The target is an SCP2 domain-containing protein from an unclassified Streptomyces.

Target sequence: MRLLSEEWLAERLRLGSALPVVPGATAVVQHEVHGDAGPARYFDDIREGRLTDSRLGVHPTPHAVIRYQRSVELAMLCGEIDAVSGVISGRITVEGDLNRLLPLVSVLQTPAAIEVLRQLNAVTSD

Starting nanobody sequence: QVQLVESGGGLVQAGGSLRLSCGASGTIDFVFQMGWYRQASGKQRELVASILSDGTTYYADSVKGRFTISRDNAKNTVYLQMNSLKPEDTAVYYCKASIVISGYLRTYWGQGTQVTVSS

Predicted starting complex, target first:
């Protein structure tokens, strides 16, 4: 599956919809992924730690916006960088509602979420 | 309105030192993260160093051991001590801050300060 294609996002959603319930981890997160052909945009609708929707485009009322380069998406899939280290190093820029963002950190650090990335990496082509 | 003001740039000889500062002003609840980026002529802007509110730091490999980032939380100010400067450190240095106002995290950029290192 091509990175950031509709097919790729559909597989990502399927895997992420099966994550464990994490109470209070509810947010709409807008992604802006920059590359040579300009920005690719997609959003996640996360309810209680699970993806309930993920599609190409711009959500009208996101709780947060996350910006990074296409190479960072690939690095996260293969485990070279995680979301926390990406923010600390400045490779990932985050804006949004802090009360919505903080519980998402707990979701990202679960073994189940790490396994989603591993499975998605195995089917991702650049 | 939040404003970032950089200072401390200039012309220095190779092996010299400079200290950059960046102050955030306005109505601010707290500063989550501050950092320094640089852009050399004809190159992309790159991260140099960053520091979180809890003091956690990150450095680009090219500056480790030579540059030190620090912050004064009371003044919402970040500093970059640049030692053992090399001609390849020549760039415009930009301050970046991730700032919380009323529970909302936003990113702000300064207008930049020139650092020129002559051989």
């Amino acid at each position: 599956m091509r990175l950031l294609s509709e097919e790729w996002l559909a597989e990502r959603l399927r895997l992420g919809s099966a994550l464990p319930v994490v109470p209070g981890a509810t947010a709409v997160v807008q992604h802006e992924v920059h590359g040579d052909a300009g920005p690719a945009r997609y959003f996640d609708d996360i309810r209680e730690g699970r993806l309930t929707d993920s599609r190409l485009g711009v959500h009208p009322t996101p709780h947060a916006v996350i910006r990074y380069q296409r190479s960072v998406e690939l690095a996260m899939l293969c485990g070279e960088i995680d979301a926390v280290s990406g923010v600390i190093s400045g490779r990932i820029t985050v804006e949004g509602d802090l009360n919505r963002l903080l519980p998402l950190v707990s979701v990202l650090q679960t073994p189940a979420a790490i396994e989603v990335l591993r499975q998605l990496n195995a089917v991702t082509s650049d | 309105q939040v404003q970032l003001v950089e200072s401390g740039g200039g012309l220095v000889q190779a092996g010299g030192s400079l200290r950059l500062s960046c102050g955030a002003s306005g109505t601010i609840d707290f500063v989550f993260q501050m950092g320094w980026y640089r852009q050399a002529s004809g190159k992309q802007r790159e991260l140099v160093a960053s520091i979180l509110s809890d003091g956690t730091t990150y450095y680009a490999d090219s500056v480790k051991g030579r540059f030190t980032i620090s912050r004064d939380n009371a003044k919402n100010t970040v500093y970059l001590q640049m030692n053992s400067l090399k001609p390849e450190d020549t760039a415009v240095y930009y301050c970046k801050a991730s700032i919380v106002i009323s529970g909302y995290l936003r990113t702000y950029w300064g207008q930049g300060t020139q650092v020129t290192v002559s051989s």

All structures and binding effects described here are computed, not measured.

The first mutant, S50V+Y104E, alters binder Ser50 in CDR2, which grazes target Ile88 and Ser89, and Tyr104 in CDR3, which rests on target Gly96 and Asp97. If we introduce the pair, we see much looser predicted binding than with the starting design, our template. No reliable binding geometry emerges, so the cause remains unclear.

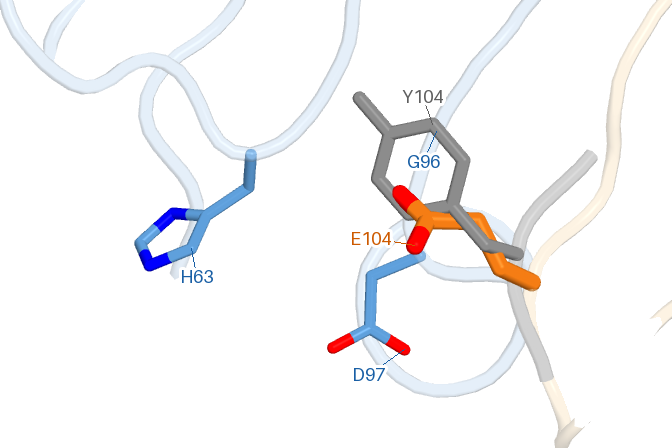
Y104E with target His63, Gly96 and Asp97, showing the old side chain in gray, the new in orange and target residues in blue. Throughout, dashed lines are the polar contacts of just the one model drawn; some don't hold up in repeat predictions, and the text doesn't count them.

Y104S alone removes the same ring from target Gly96 and Asp97. Introducing it leaves predicted affinity about unchanged, and the template stays. Serine hydrogen-bonds to the backbone of target Gly96, which may offset the lost packing.

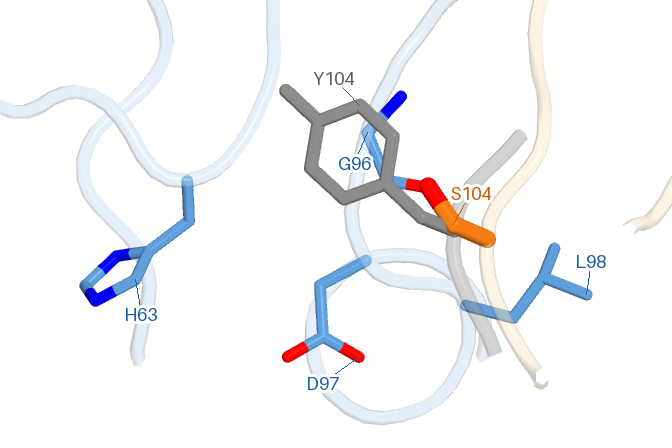
Y104S with target His63, Gly96, Asp97 and Leu98.

Y58L+K96L+G103F changes CDR2 Tyr58, which lies against target Ile88 and Ser89, and two CDR3 residues: Lys96, hydrogen-bonded to target Thr93, and Gly103, bonded backbone to backbone with target Leu98. This mutant is expected to fall far short of the template. Phe103 keeps the backbone bond, but Leu58 reaches only target Ser89 and Leu96 has no lasting contact. Either loss, or the bulk at 103, could be responsible.

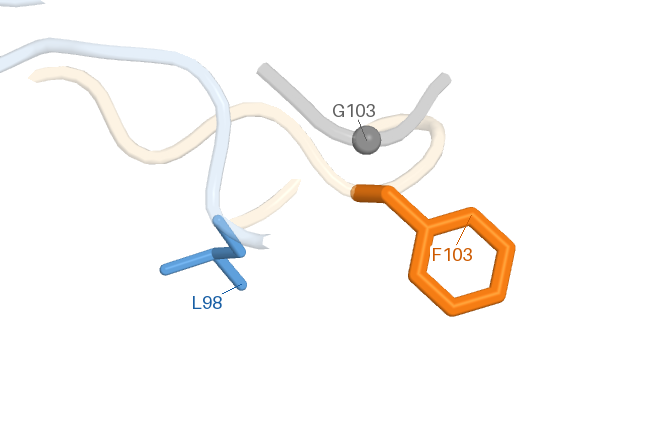
G103F with target Leu98.

S50D+Y58V replaces two binder residues facing target Ile88 and Ser89, the serine loosely and the tyrosine closely. Predicted binding is sharply down, and the binder cannot be placed with confidence. Burying a charge near an isoleucine or losing the aromatic ring might each be costly.

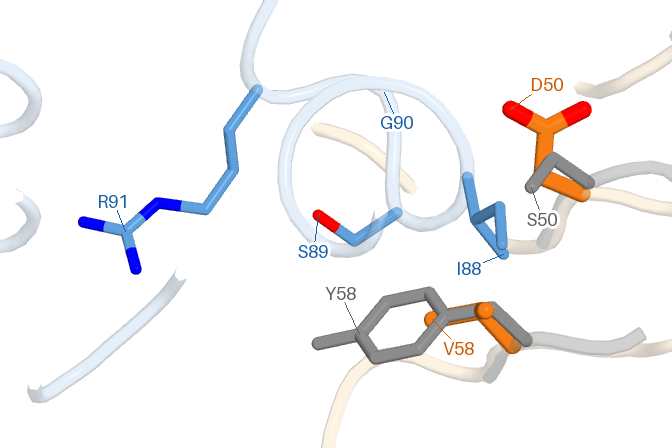
S50D+Y58V with target Ile88, Ser89, Gly90 and Arg91.

L105K+T107K concerns CDR3, where Leu105 contacts target Val94 and pairs its backbone with target Gly96, while Thr107 lies on target Thr93 and Glu95, making a backbone hydrogen bond with the latter. With both lysines introduced, we see far looser modelled binding. No dependable complex is found; long, charged side chains may disturb this close pairing with the target's strand.

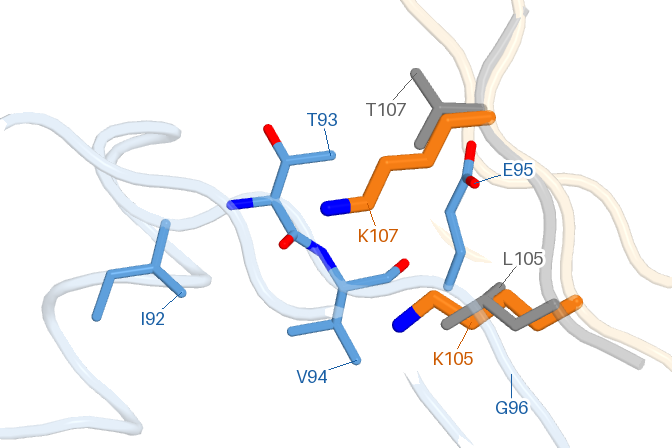
L105K+T107K, laid onto the template's pose, with target Ile92 through Gly96.

R106F replaces a CDR3 arginine that only brushes target Glu95. Introducing it increases predicted affinity, and the mutant becomes the template. Phenylalanine makes equally marginal contact, so the contacts do not explain the gain.

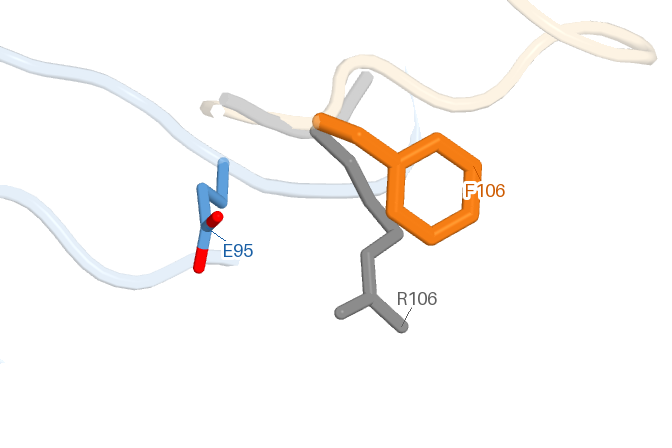
R106F with target Glu95.

F32L shrinks a CDR1 residue that sits against target Val87. Given this replacement, the mutant is expected to fall short of the template. Leu32 makes no steady contact, and binder Lys96 loses its hydrogen bond to target Thr93. The smaller side chain apparently cannot reach the target.

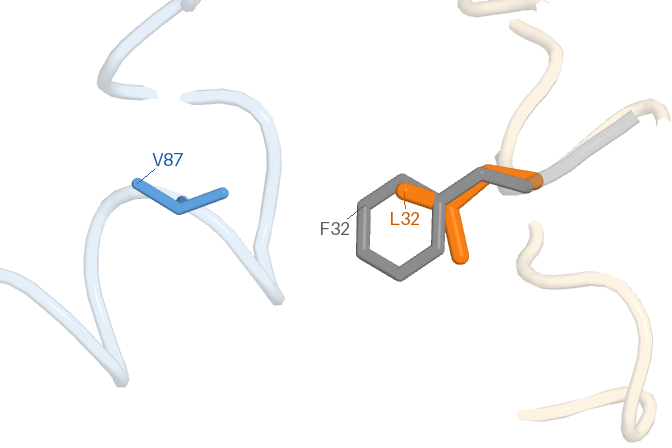
F32L with target Val87.

Q33L changes the neighbouring CDR1 glutamine, which hydrogen-bonds to the backbone of target Val87 and Ile88. Predicted binding is up, and this becomes the template. Leu33 packs against both residues, probably suiting their hydrophobic side chains on this helix.

The surroundings also adjust. Binder Leu47 meets target Ser89, binder Thr56 meets target Ile88, and binder Ser50 moves its hydrogen bond from the backbone of target Ser89 to that of Ile88. Binder Tyr37 loses its bond to target Gly90, and binder Tyr58 its contact with target Arg91.

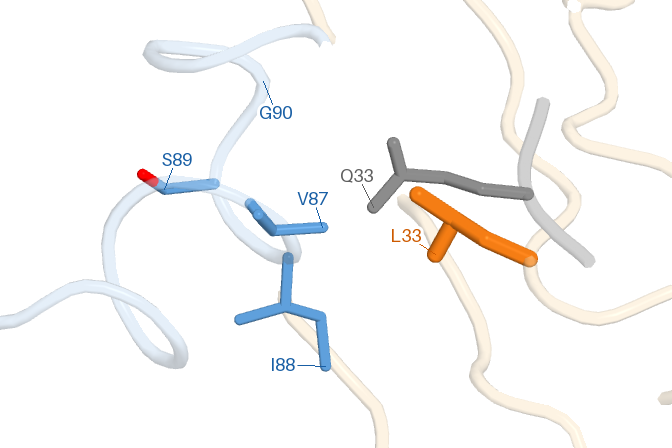
Q33L with target Val87, Ile88, Ser89 and Gly90.

F32L+S53Y+F106R alters binder Phe32, now just skimming target Val87, CDR2 Ser53, which has no stable contact, and Phe106, at the edge of target Glu95. If we introduce all three, we see tighter predicted binding, and they are carried forward. None forms a substantial contact, but binder Phe30 now packs against target Leu98, while binder Thr107 stops packing on target Glu95. Since F32L alone is unfavorable in an earlier template and F106R undoes a gain, Tyr53 or the changed background may matter, though neither is isolated.

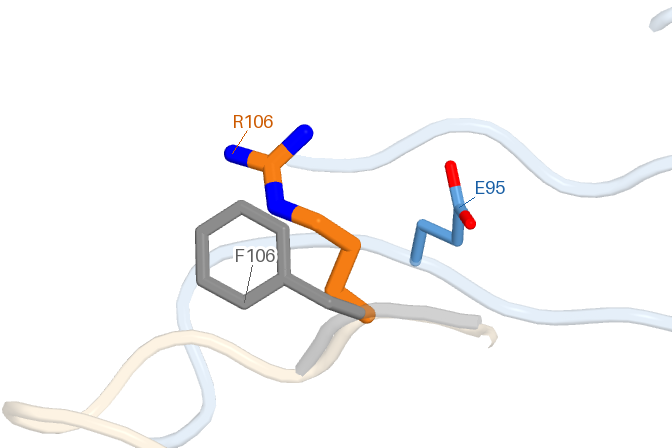
F106R with target Glu95.

G103V+Y104K+L105N rewrites the CDR3 segment running along target Val94, Gly96, Asp97 and Leu98. Introducing it greatly decreases predicted affinity. The backbone pairing survives, and Asn105 adds hydrogen bonds to the backbone of target Val94 and Gly96. However, packing on target Val94 and Asp97 disappears, as does binder Phe30's contact with target Leu98. The new polar bonds seem a poor substitute.

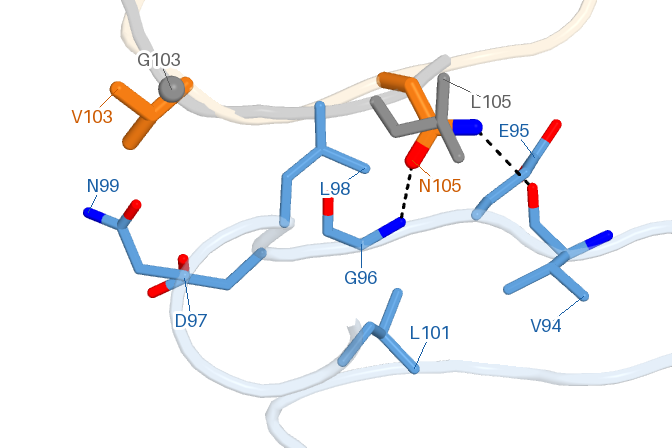
G103V+L105N with target Val94 through Asn99 and Leu101.

L52W+G103W enlarges CDR2 Leu52, which touches target Ile88, and binder Gly103, the backbone partner of target Leu98. The mutant is expected to bind far less well than the template. Trp52 additionally reaches target Val87, and Trp103 target Asn99, but the binder shifts and its Phe30 leaves target Leu98. One or both tryptophans may be too large for the previous fit.

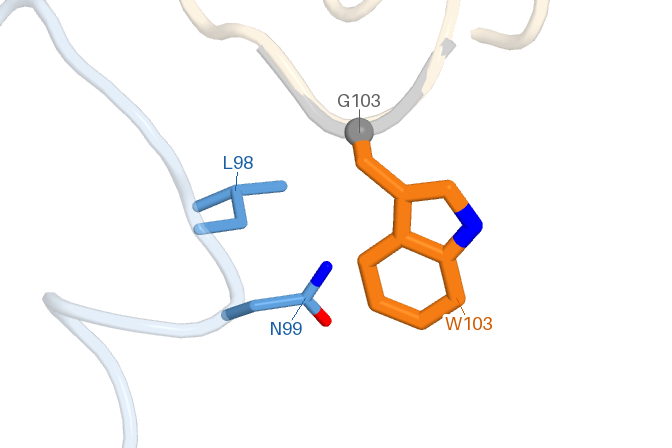
G103W with target Leu98 and Asn99.

K96F+G103N replaces binder Lys96, now scarcely touching target Thr93, and the same glycine opposite target Leu98. Predicted binding is down. Asn103 keeps the backbone bond and adds hydrogen bonds to target Asp97 and Asn99, while Phe96 finds no steady partner. Binder Leu33 loses target Ile88, and binder Thr107 loses its backbone bond with target Glu95, which may outweigh the additions.

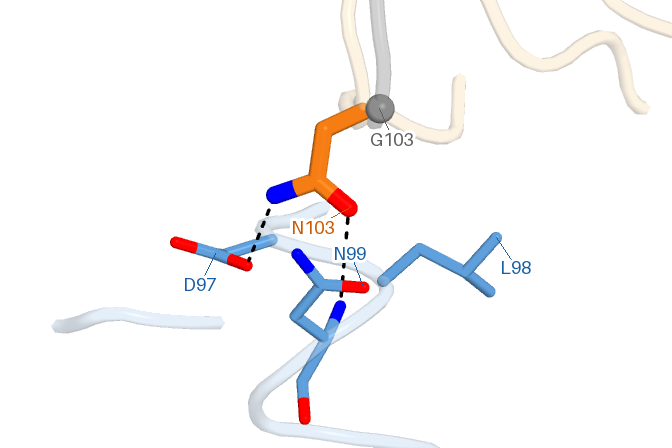
G103N with target Asp97, Leu98 and Asn99.

S50L+Y58F removes hydroxyls from binder Ser50, bonded to the backbone of target Ile88, and binder Tyr58, which covers target Ile88 and Ser89. If we introduce both, we see much looser computed binding. Both new residues contact target Ile88, but binder Leu33 and Leu52 lose it, and binder Leu47 loses target Ser89. Despite new hydrogen bonds elsewhere, the larger Leu50 may be crowding out its neighbours.

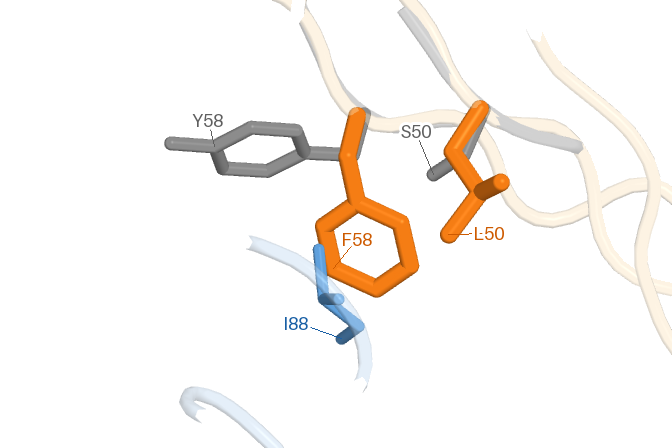
S50L+Y58F with target Ile88, the old binder laid onto the new pose.

T57M lengthens a CDR2 residue on the fringe of target Ile88. Introducing it leaves predicted affinity essentially unchanged, and the template is retained. Methionine remains just as peripheral, which probably explains the indifference.

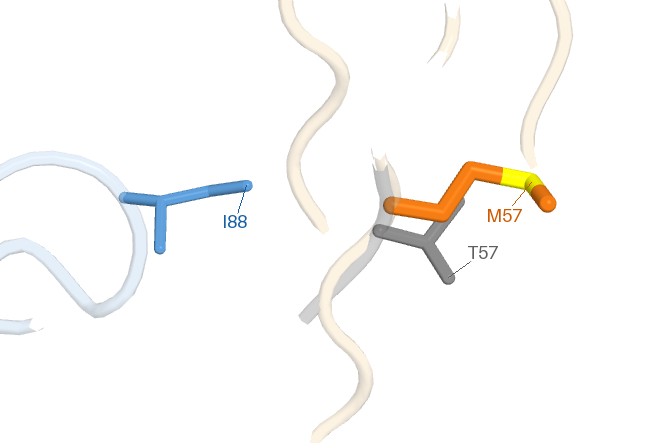
T57M with target Ile88.

L52F+T107D changes binder Leu52, resting on target Ile88, and binder Thr107, hydrogen-bonded to target Glu95. The mutant is expected to surpass the template, and takes its place. Phe52 spans target Val84 and Ile88, whereas Asp107 only grazes target Thr93 and Val94. Target Glu95 now forms a salt bridge with binder Arg106 and a hydrogen bond with binder Tyr104. Broader hydrophobic coverage, these polar contacts, or both could account for the gain.

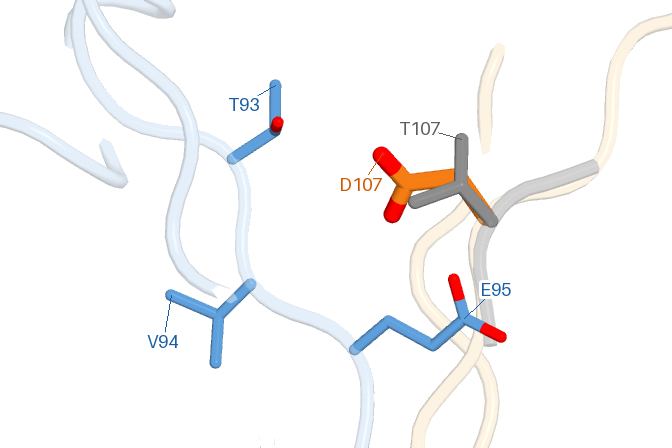
T107D with target Thr93, Val94 and Glu95.

L105Y enlarges the binder leucine that lies on target Val94 and pairs with the backbone of target Gly96. Predicted binding is down, so the template stands. Tyr105 preserves both contacts, but binder Phe52 loses target Val84 and binder Arg106 loses its salt bridge, suggesting that the ring unsettles the wider fit.

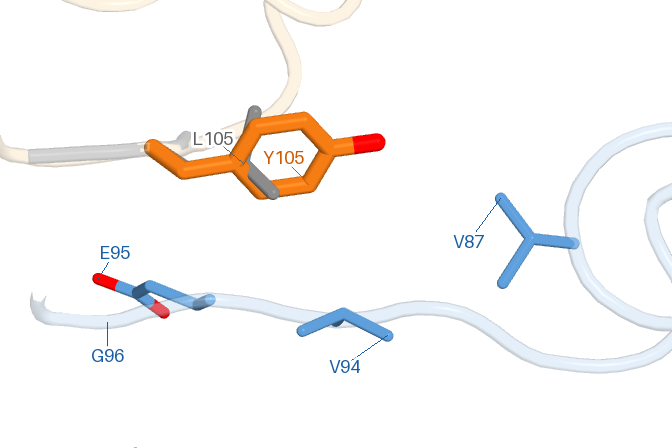
L105Y with target Val87, Val94, Glu95 and Gly96.

The best design overall carries F32L+Q33L+L52F+S53Y+T107D. It is predicted to bind far better than the starting nanobody, through a confidently modelled interface.

Final sequence: QVQLVESGGGLVQAGGSLRLSCGASGTIDFVLLMGWYRQASGKQRELVASIFYDGTTYYADSVKGRFTISRDNAKNTVYLQMNSLKPEDTAVYYCKASIVISGYLRDYWGQGTQVTVSS

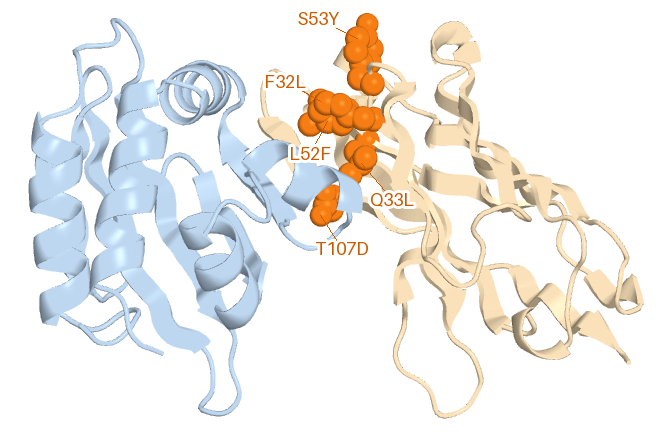
The final complex, with the target pale blue, the binder pale orange and side chains differing from the start as orange spheres.

The predictions favor a binder that covers target Val84, Val87 and Ile88 with hydrophobic side chains, namely leucine at 33 and, less certainly, phenylalanine at 52. Binder Leu47, Thr56 and Tyr58 complete the cover of this helix, alongside a small, hydrogen-bonding Ser50. Along the target's strand, they favor backbone pairing through binder Gly103 and Leu105, with that leucine on target Val94. Binder Phe30 and Val100 supply nonpolar contact with target Leu98, and binder Tyr104 and Arg106 engage target Glu95, although earlier templates accept serine at 104 and prefer phenylalanine at 106.

The predictions argue against tyrosine at 105 and, on the evidence of combined replacements only, against polar residues there, larger residues at 50 or 103, and replacing binder Tyr58 or Lys96. They also caution against adding local contacts at the expense of packing elsewhere in the interface.